Client: The target is a STAS domain-containing protein from Flavobacterium: MALLITNNAGIFEINGSLNSQNATSLKNYFEALINESSFIVISLHHIIDLDKTGFQVIIALYKKALSKNKAFYIVGYQNQKVVELFKNEKLRFLLNNNAA

The starting antibody Fv is: VH: QVQLVQSGAEVKKPGASVKVSCKAFGYTFKGYLIHWVRQAPGQGLEWVGWIFPRLGIKRYAQKFQGRVTMTRDTSISTAYMELSRLRSDDTAVYYCARELTTTRRRGFSWGQGTMVTVSS VL: DIQMTQSPSSVSASVGDRVTIACQASQYEDIHLNWYQQRPGKAPQLLIYAASNLESGVPSRFSGSGSGTDFTLTINSLQPEDFATYYCQQGYGGDSTFGGGTKLEIK

Predicted structure:
């Protein structure tokens, strides 16, 4: 499934599969937003597949926002694959528990 | 079209708390940050913090950390700011303001302000 | 902890004058510099966003310029309604910071 980013009432929803084929495109999109904004919420709730490359891009974006003292929140606690991936990487604390 | 309407003026004694409301009209309340900014008489603008109404996520200026609480009720499109342990130098007009875009690229649209007077 | 230094703090000027107001950020990092006009007893109103873009309905005698850490607001041919206080604002990081204001008074 192709990667699609939509803005749903202030939340950037990432839909479809995030992998090595599209990770650079997602990275570039959100790096531009991080440069232009001090507040970003992304949702992984509707992600179908998230491989290690895609996960690493999400974490890199978080670290970039943090280094610029910008608010970057990740939601997706309702997606069990996402929760297990973050838990296995010992990064569950990065998933905001608020509903998306 | 876009309008933020704030609650009326308040007079409080030192040590009390105040809660100011900000009702939004004419846009999708949940999708835009609401900021609070105050202005003491004859002084400049001082940022207090923001809240993201959809999720209730908030950020406070360090000066106000521990004394300010920002909340909202999305069912009535209303944001709130509560400031506790008031002192005389909290006397100010308190503004709510909405980000003009969801990415903070364009500044604010402001409510009319709420005068809070703290006196003994 | 970005500081916005605005100068001068006040200016006396006459109708028809040209006035320039400066705003300096303590560090460069994705500055989204806005200018507001505040008339006495009123809420601030957006004048210029992203350093140089006029908000809808703002007269063309207002202009903004600058980049990096140094920004200016220029008012050409002052009108009576322009006597107000002007603030710069930036939203670097999660915080939003305002300059100290410039009070523009009639001479």
């Amino acid at each position: 499934m192709a990667l699609l980013i939509t803005n749903n009432a202030g939340i950037f929803e990432i839909n479809g599969s995030l992998n090595s084929q599209n990770a650079t495109s997602l990275k570039n999109y959100f790096e531009a937003l991080i440069n232009e904004s001090s507040f970003i919420v992304i949702s992984l709730h509707h992600i179908i597949d998230l491989d290690k490359t895609g996960f690493q891009v999400i974490i890199a974006l978080y670290k970039k926002a943090l280094s610029k003292n910008k608010a970057f929140y990740i939601v997706g606690y309702q997606n069990q694959k996402v929760v297990e991936l973050f838990k296995n990487e010992k990064l569950r604390f990065l998933l905001n528990n608020n509903a998306a | 079209q876009v309008q933020l309407v704030q609650s009326g003026a308040e007079v409080k004694k030192p040590g009390a708390s105040v809660k100011v409301s900000c009702k939004a009209f004419g846009y999708t309340f949940k999708g835009y940050l609401i900021h609070w900014v105050r202005q003491a008489p004859g002084q400049g603008l001082e940022w207090v913090g923001w809240i993201f109404p959809r999720l209730g996520i908030k950020r406070y200026a360090q000066k106000f950390q521990g004394r300010v609480t920002m909340t909202r009720d999305t069912s009535i499109s209303t944001a709130y700011m509560e400031l506790s342990r008031l002192r005389s130098d909290d006397t100010a007009v308190y503004y709510c303001a909405r980000e003009l875009t969801t990415t903070r690229r364009r500044g604010f649209s402001w409510g009319q302000g709420t005068m809070v007077t703290v006196s003994s | 902890d970005i500081q916005m230094t605005q100068s001068p703090s006040s200016v006396s000027a006459s109708v028809g004058d040209r006035v320039t107001i400066a705003c300096q950020a303590s560090q460069y990092e994705d500055i989204h510099l806005n200018w507001y006009q505040q008339r006495p007893g009123k809420a601030p109103q957006l004048l210029i966003y992203a350093a140089s873009n006029l908000e809808s309905g703002v007269p063309s005698r207002f202009s903004g310029s600058g980049s990096g850490t140094d920004f200016t607001l220029t008012i050409n041919s002052l009108q009576p309604e322009d006597f107000a206080t002007y603030y710069c604002q930036q939203g670097y990081g999660g915080d939003s910071t305002f300059g100290g204001g410039t009070k523009l008074e009639i001479k």

Consultant: Every structure and effect discussed here is predicted, and none rests on measurement.

Client: Numbering each chain sequentially, what does serine in place of heavy Phe52 do?

Consultant: This CDR-H2 ring lies against target Gly10, Ile11, Phe39 and Val41. Predicted affinity falls, and the starting design remains the baseline. The mutant cannot be placed reliably on the target, probably because a small polar side chain leaves that hydrophobic patch uncovered.

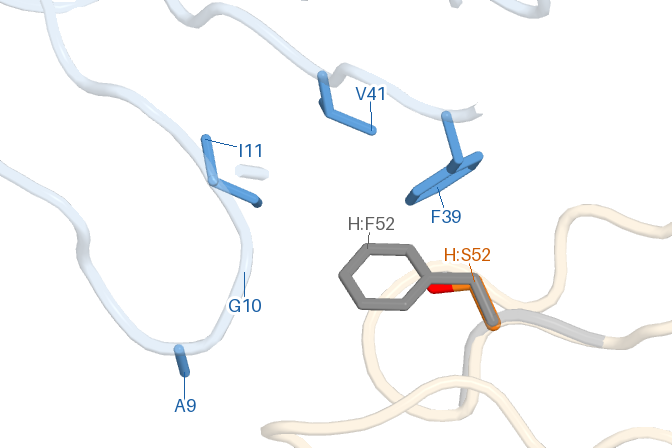
Serine (orange) in place of heavy Phe52 (gray), overlaid on the earlier pose, with target Gly10, Ile11, Phe39 and Val41 in blue. Throughout, dashed lines are the polar contacts of just the one model drawn; only those that persist from model to model count as bonds in the text.

Client: What about phenylalanine in place of heavy Ile57, with serine in place of light Gly93?

Consultant: Ile57 in CDR-H2 touches target Tyr73, while Gly93 in CDR-L3 grazes target Ser38 and Lys68 through Lys70. The predicted gain is large, and both mutations enter the baseline. Phe57 reaches target Val41, Tyr73, Val75 and Asn96, and Ser93 hydrogen-bonds to the target's Lys68 backbone. The ring plausibly covers this largely hydrophobic strand surface better, though either mutation could contribute.

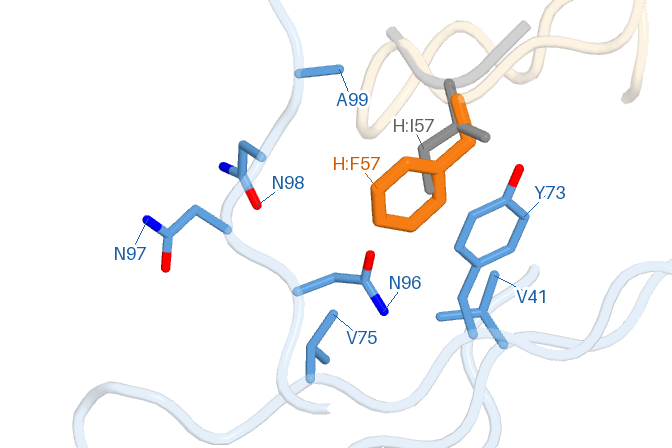
Phenylalanine in place of heavy Ile57, with target Val41, Tyr73, Val75 and Asn96.

Client: And arginine in place of light Asp30, with serine in place of light Ile31?

Consultant: Neither CDR-L1 residue holds a steady contact in the baseline. Predicted affinity rises, so both mutations carry forward. Arg30 rests against target Asn35, Ser31 makes no lasting contact, and light Ser93 loses its bond to target Lys68. A positive charge may suit the neighborhood of target Glu36, although Arg30 forms no salt bridge and is not tested alone.

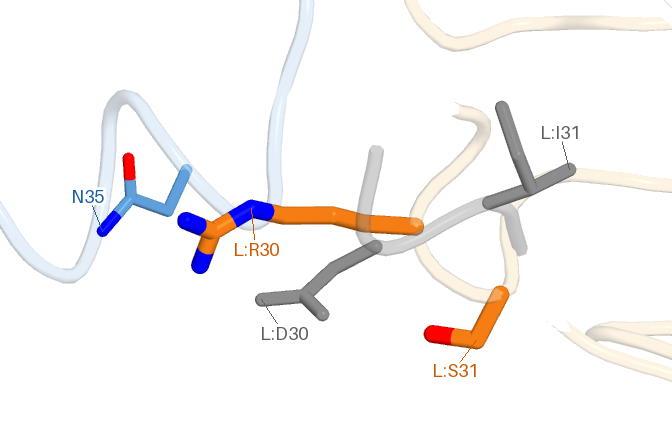
Arginine in place of light Asp30 and serine in place of light Ile31, with target Asn35.

Client: How about tyrosine in place of heavy Phe52, glutamine in place of heavy Thr103 and alanine in place of light Gly94?

Consultant: Phe52 covers the patch around target Phe39, Thr103 in CDR-H3 skims target Leu33, Glu36 and Ser37, and Gly94 shares a backbone hydrogen bond with target Asn69. This mutant brings a predicted gain and becomes the baseline. Tyr52 keeps only target Phe39. Gln103 meets target Phe12 and bonds through its backbone to target Ser37, while Ala94 keeps its bond and adds target Lys70 and Ala71. The added packing may outweigh what position 52 gives up.

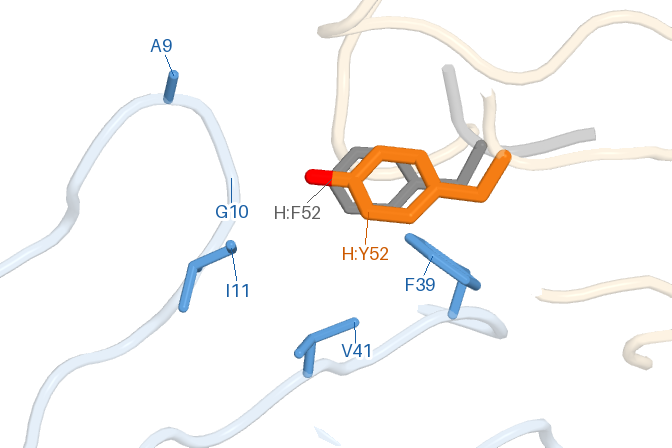
Tyrosine in place of heavy Phe52, with target Gly10, Ile11, Phe39 and Val41.

Client: What happens with threonine in place of heavy Gly31?

Consultant: The glycine, in CDR-H1, only brushes target Ala9. Predicted affinity rises, and the mutation joins the baseline. Thr31 now sits against that alanine, and heavy Thr102 against target Gly10, though some contacts elsewhere drop away. A small side chain probably fills a gap beside this target loop.

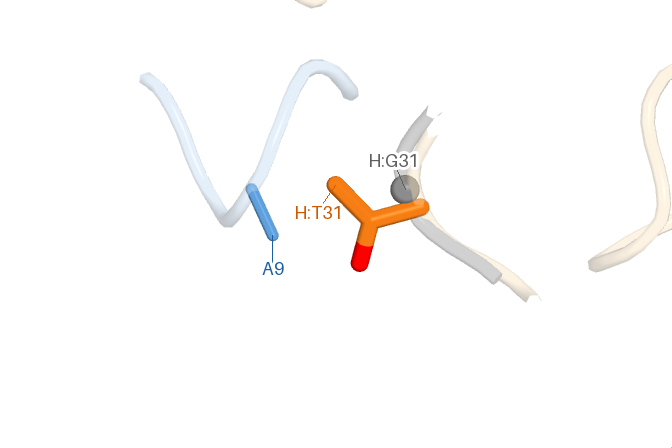
Threonine in place of heavy Gly31, with target Ala9.

Client: What of aspartate in place of heavy Leu55, phenylalanine in place of heavy Arg105 and leucine in place of light Ser93?

Consultant: Leu55 shares a backbone bond with target Ala99, Arg105 forms a salt bridge with target Glu36, and the Ser93 backbone bonds to target Ser38. The result is a large predicted loss, and the baseline stands. No dependable pose emerges. Removing the charge pair or crowding CDR-L3 could be responsible, as could the new aspartate.

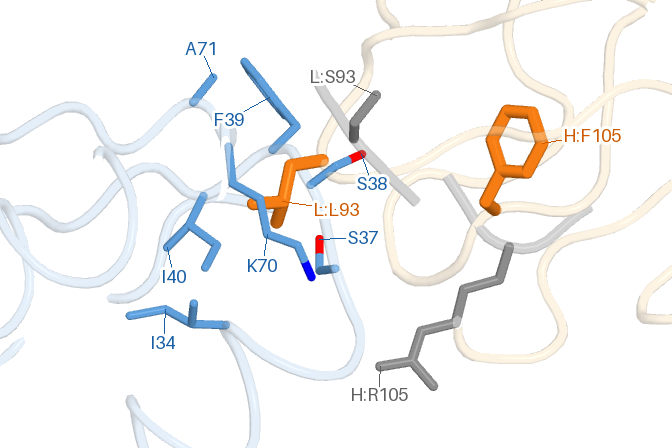
Leucine in place of light Ser93 and phenylalanine in place of heavy Arg105, overlaid on the earlier pose, with target Ser37, Ser38, Phe39 and Lys70.

Client: And threonine in place of light Asn53?

Consultant: This CDR-L2 residue has no stable contact with the target. Predicted affinity is essentially unchanged, so the baseline keeps asparagine. Threonine makes no contact either, and although hydrogen bonds lapse elsewhere, the position seems too remote to matter.

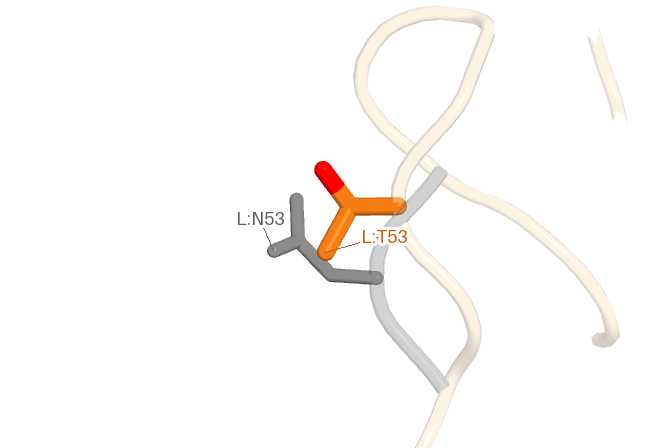
Threonine in place of light Asn53, with no target residue near enough to show.

Client: What comes of methionine in place of both heavy Trp50 and heavy Lys58, with leucine in place of light Ser93?

Consultant: Trp50 presses against target Phe39, Ala71 and Tyr73, Lys58 bonds to the target's Ala100 backbone, and Ser93 has its backbone bond to target Ser38. Predicted affinity falls sharply, and the mutant is dropped. Its pose is too uncertain to read. Losing the broad tryptophan ring is a plausible cause, but Leu93 also appears in the earlier large loss and may share the blame.

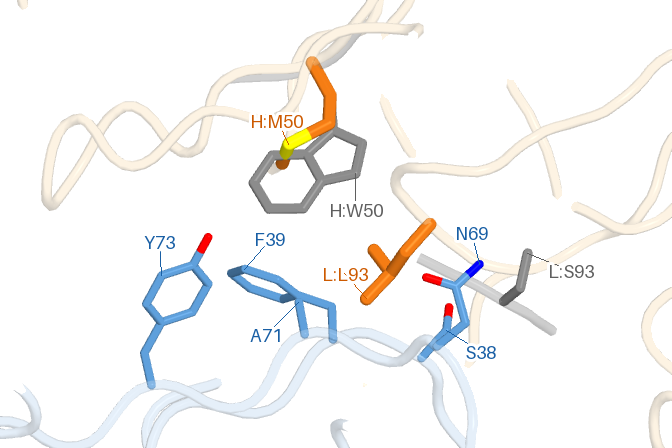
Leucine in place of light Ser93 and methionine in place of heavy Trp50, overlaid on the earlier pose, with target Ser38, Phe39, Ala71 and Tyr73.

Client: How does threonine in place of heavy Lys30 fare?

Consultant: Lys30 in CDR-H1 has no regular partner on the target. There is no clear predicted gain or loss, and the baseline stays. Thr30 finds no partner either, which likely explains the indifference.

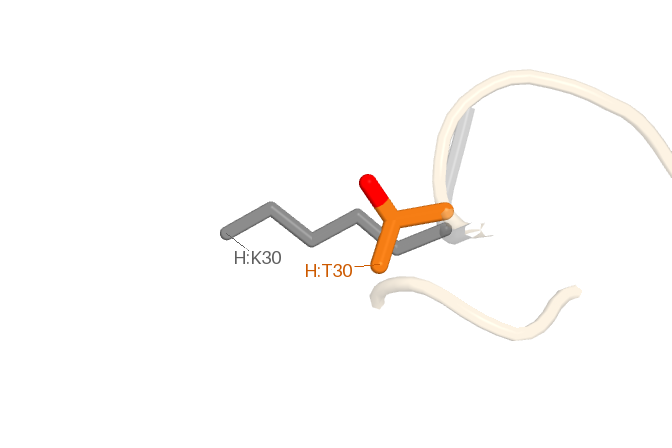
Threonine in place of heavy Lys30, with no target residue close enough to draw.

Client: What about tyrosine in place of heavy Arg54, proline in place of heavy Leu55 and serine in place of heavy Arg104?

Consultant: Arg54 touches target Ile11, Leu55 has its backbone bond to target Ala99, and Arg104 bonds to target Ser38 while leaning on Phe39. Predicted affinity falls, so none is kept. Tyr54 covers target Ala9 and Ile11, Pro55 meets target Ile11 and Asn98, and Ser104 retains the hydrogen bond. However, both position 104 and heavy Trp50 lose target Phe39, which may cost more than the new contacts return.

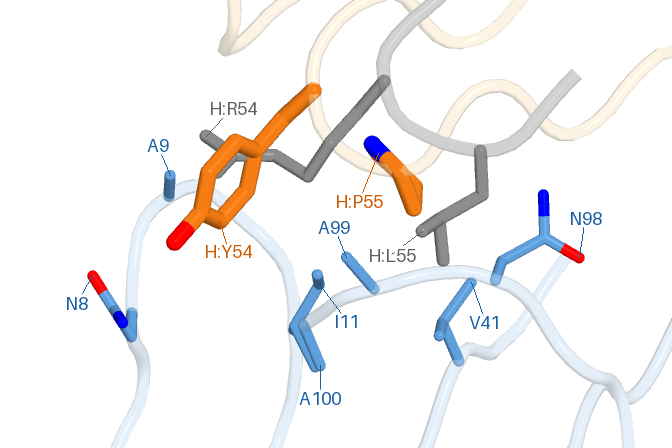
Proline in place of heavy Leu55 and tyrosine in place of heavy Arg54, with target Ala9, Ile11, Asn98 and Ala99.

Client: And glutamate in place of light Asp95?

Consultant: Asp95 in CDR-L3 just reaches target Asn69. Predicted affinity holds about level, leaving the baseline as it is. Glu95 has no persistent contact, and heavy Arg59 loses its bond to target Asn69. Exchanging one acid for another at the rim probably matters little.

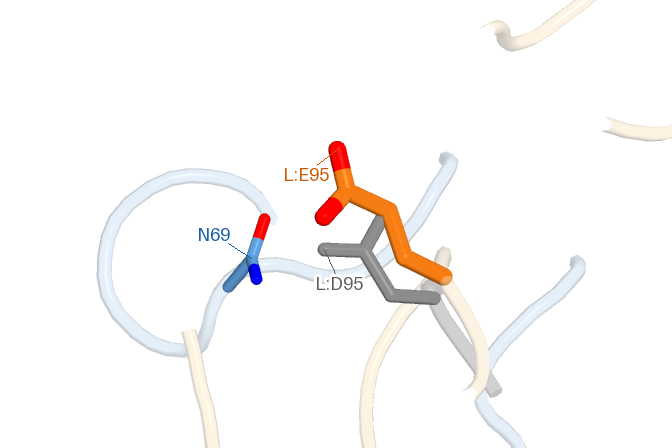
Glutamate in place of light Asp95, with target Asn69.

Client: What follows from threonine in place of heavy Gly56 and proline in place of heavy Phe57?

Consultant: Gly56 lightly touches target Ala99 and Ala100, and Phe57 spans target Val41, Tyr73, Val75 and Asn96. A large predicted loss rules this mutant out. Thr56 meets target Ala99, but Pro57 retains only target Tyr73, and heavy Leu55 and Lys58 lose their bonds to the target's tail. The missing ring likely hurts, and both mutations may distort the loop.

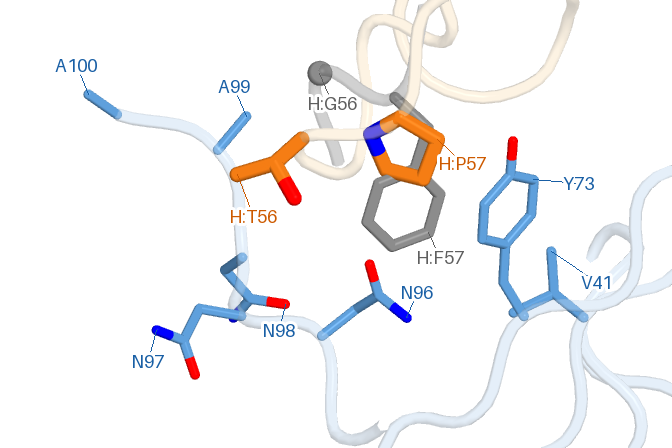
Proline in place of heavy Phe57 and threonine in place of heavy Gly56, with target Val41, Tyr73, Asn96 and Ala99.

Client: How about phenylalanine in place of heavy Gly56, with glutamate in place of heavy Arg59?

Consultant: Gly56 lies loosely by target Ala99 and Ala100, and Arg59 hydrogen-bonds to target Asn69. Predicted affinity falls, and the baseline is retained. Phe56 only grazes target Asn98, and Glu59 target Ala71. Nearby bonds to the target's last two residues disappear, as they do with Thr56, suggesting that this turn prefers glycine, though the charge reversal may also count.

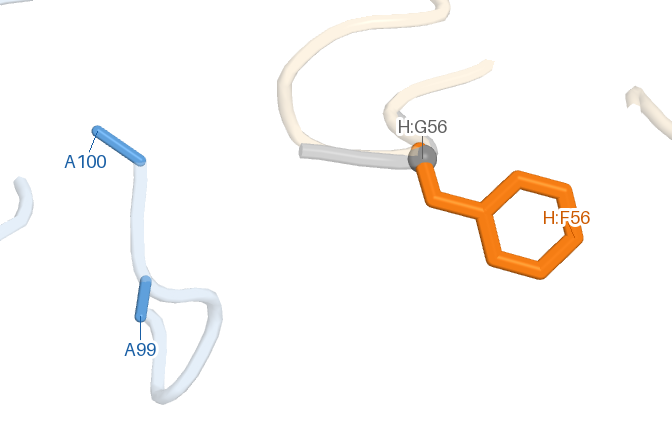
Phenylalanine in place of heavy Gly56, with target Ala99 and Ala100.

Client: What does isoleucine in place of light Glu29 do?

Consultant: Glu29 in CDR-L1 forms a salt bridge with target Lys68. Predicted affinity hardly moves, and glutamate stays. Ile29 makes no steady contact, so the bridge appears dispensable, perhaps because water competes well for exposed charges.

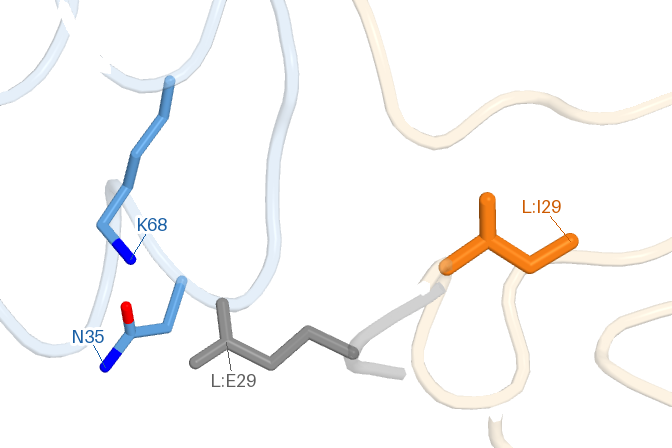
Isoleucine in place of light Glu29, with target Asn35 and Lys68.

Client: And histidine in place of heavy Phe57?

Consultant: The phenylalanine lies across target Val41, Tyr73, Val75 and Asn96. The mutation gives a predicted loss and is not adopted. His57 touches target Tyr73 and Asn97 but neither valine, and neighboring bonds to the target's tail vanish. As the only mutation, it suggests that a smaller, more polar ring serves this surface less well.

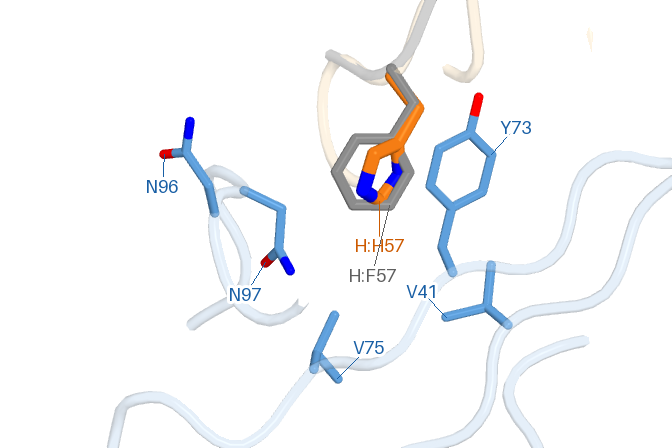
Histidine in place of heavy Phe57, with target Val41, Tyr73, Val75 and Asn97.

Client: What about aspartate in place of heavy Tyr52, tyrosine in place of heavy Arg104 and aspartate in place of light Ala94?

Consultant: Tyr52 and Arg104 both rest on target Phe39, with Arg104 also bonding to target Ser38. Ala94 bonds to target Asn69 and fits against Lys70 and Ala71. Predicted affinity falls steeply, and the baseline holds. Without a trustworthy pose the cause is uncertain, but burying acids against nonpolar surfaces is probably costly.

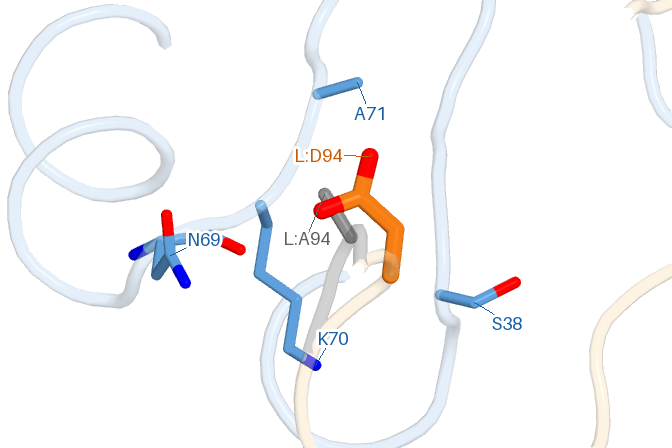
Aspartate in place of light Ala94, with target Ser38, Asn69, Lys70 and Ala71.

Client: Which design comes out best overall?

Consultant: It is the baseline carrying heavy Thr31, Tyr52, Phe57 and Gln103 with light Arg30, Ser31, Ser93 and Ala94. Its interface is modelled with confidence, and its predicted gain over the start is large. Its sequence is: VH: QVQLVQSGAEVKKPGASVKVSCKAFGYTFKTYLIHWVRQAPGQGLEWVGWIYPRLGFKRYAQKFQGRVTMTRDTSISTAYMELSRLRSDDTAVYYCARELTTQRRRGFSWGQGTMVTVSS VL: DIQMTQSPSSVSASVGDRVTIACQASQYERSHLNWYQQRPGKAPQLLIYAASNLESGVPSRFSGSGSGTDFTLTINSLQPEDFATYYCQQGYSADSTFGGGTKLEIK

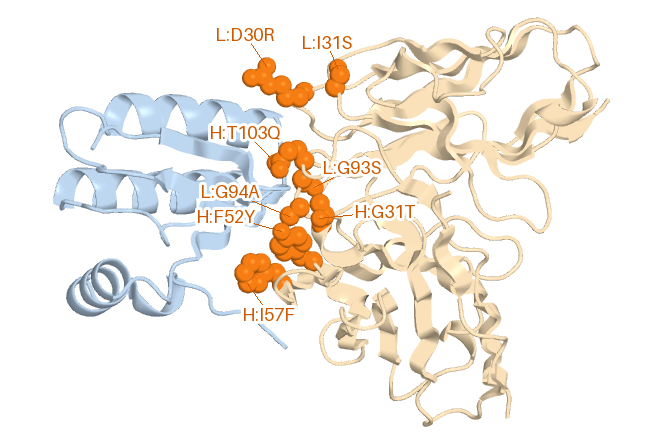
The whole final complex, with the target pale blue, the binder pale orange and side chains that differ from the start as orange spheres.

Client: So what does this target want from a binder?

Consultant: The predictions favor aromatic CDR-H2 side chains over the target strands bearing Phe39, Val41, Ala71, Tyr73 and Val75: tryptophan at heavy 50, phenylalanine or tyrosine at heavy 52, and phenylalanine at heavy 57. Single mutations support the rings at 52 and 57, as well as threonine at heavy 31 beside target Ala9.

With less certainty, since these changed only in combination, they favor heavy Gln103, Arg104 and Arg105 along target Glu36 through Phe39, small residues at light 93 and 94, and glycine at heavy 56 near the target's tail. Heavy 30 and light 29, 53 and 95 tolerate the substitutions tried, without predicted benefit.

The predictions argue against small polar or acidic residues at heavy 52, histidine or proline at heavy 57, probably leucine at light 93, and changes that strip packing from target Phe39.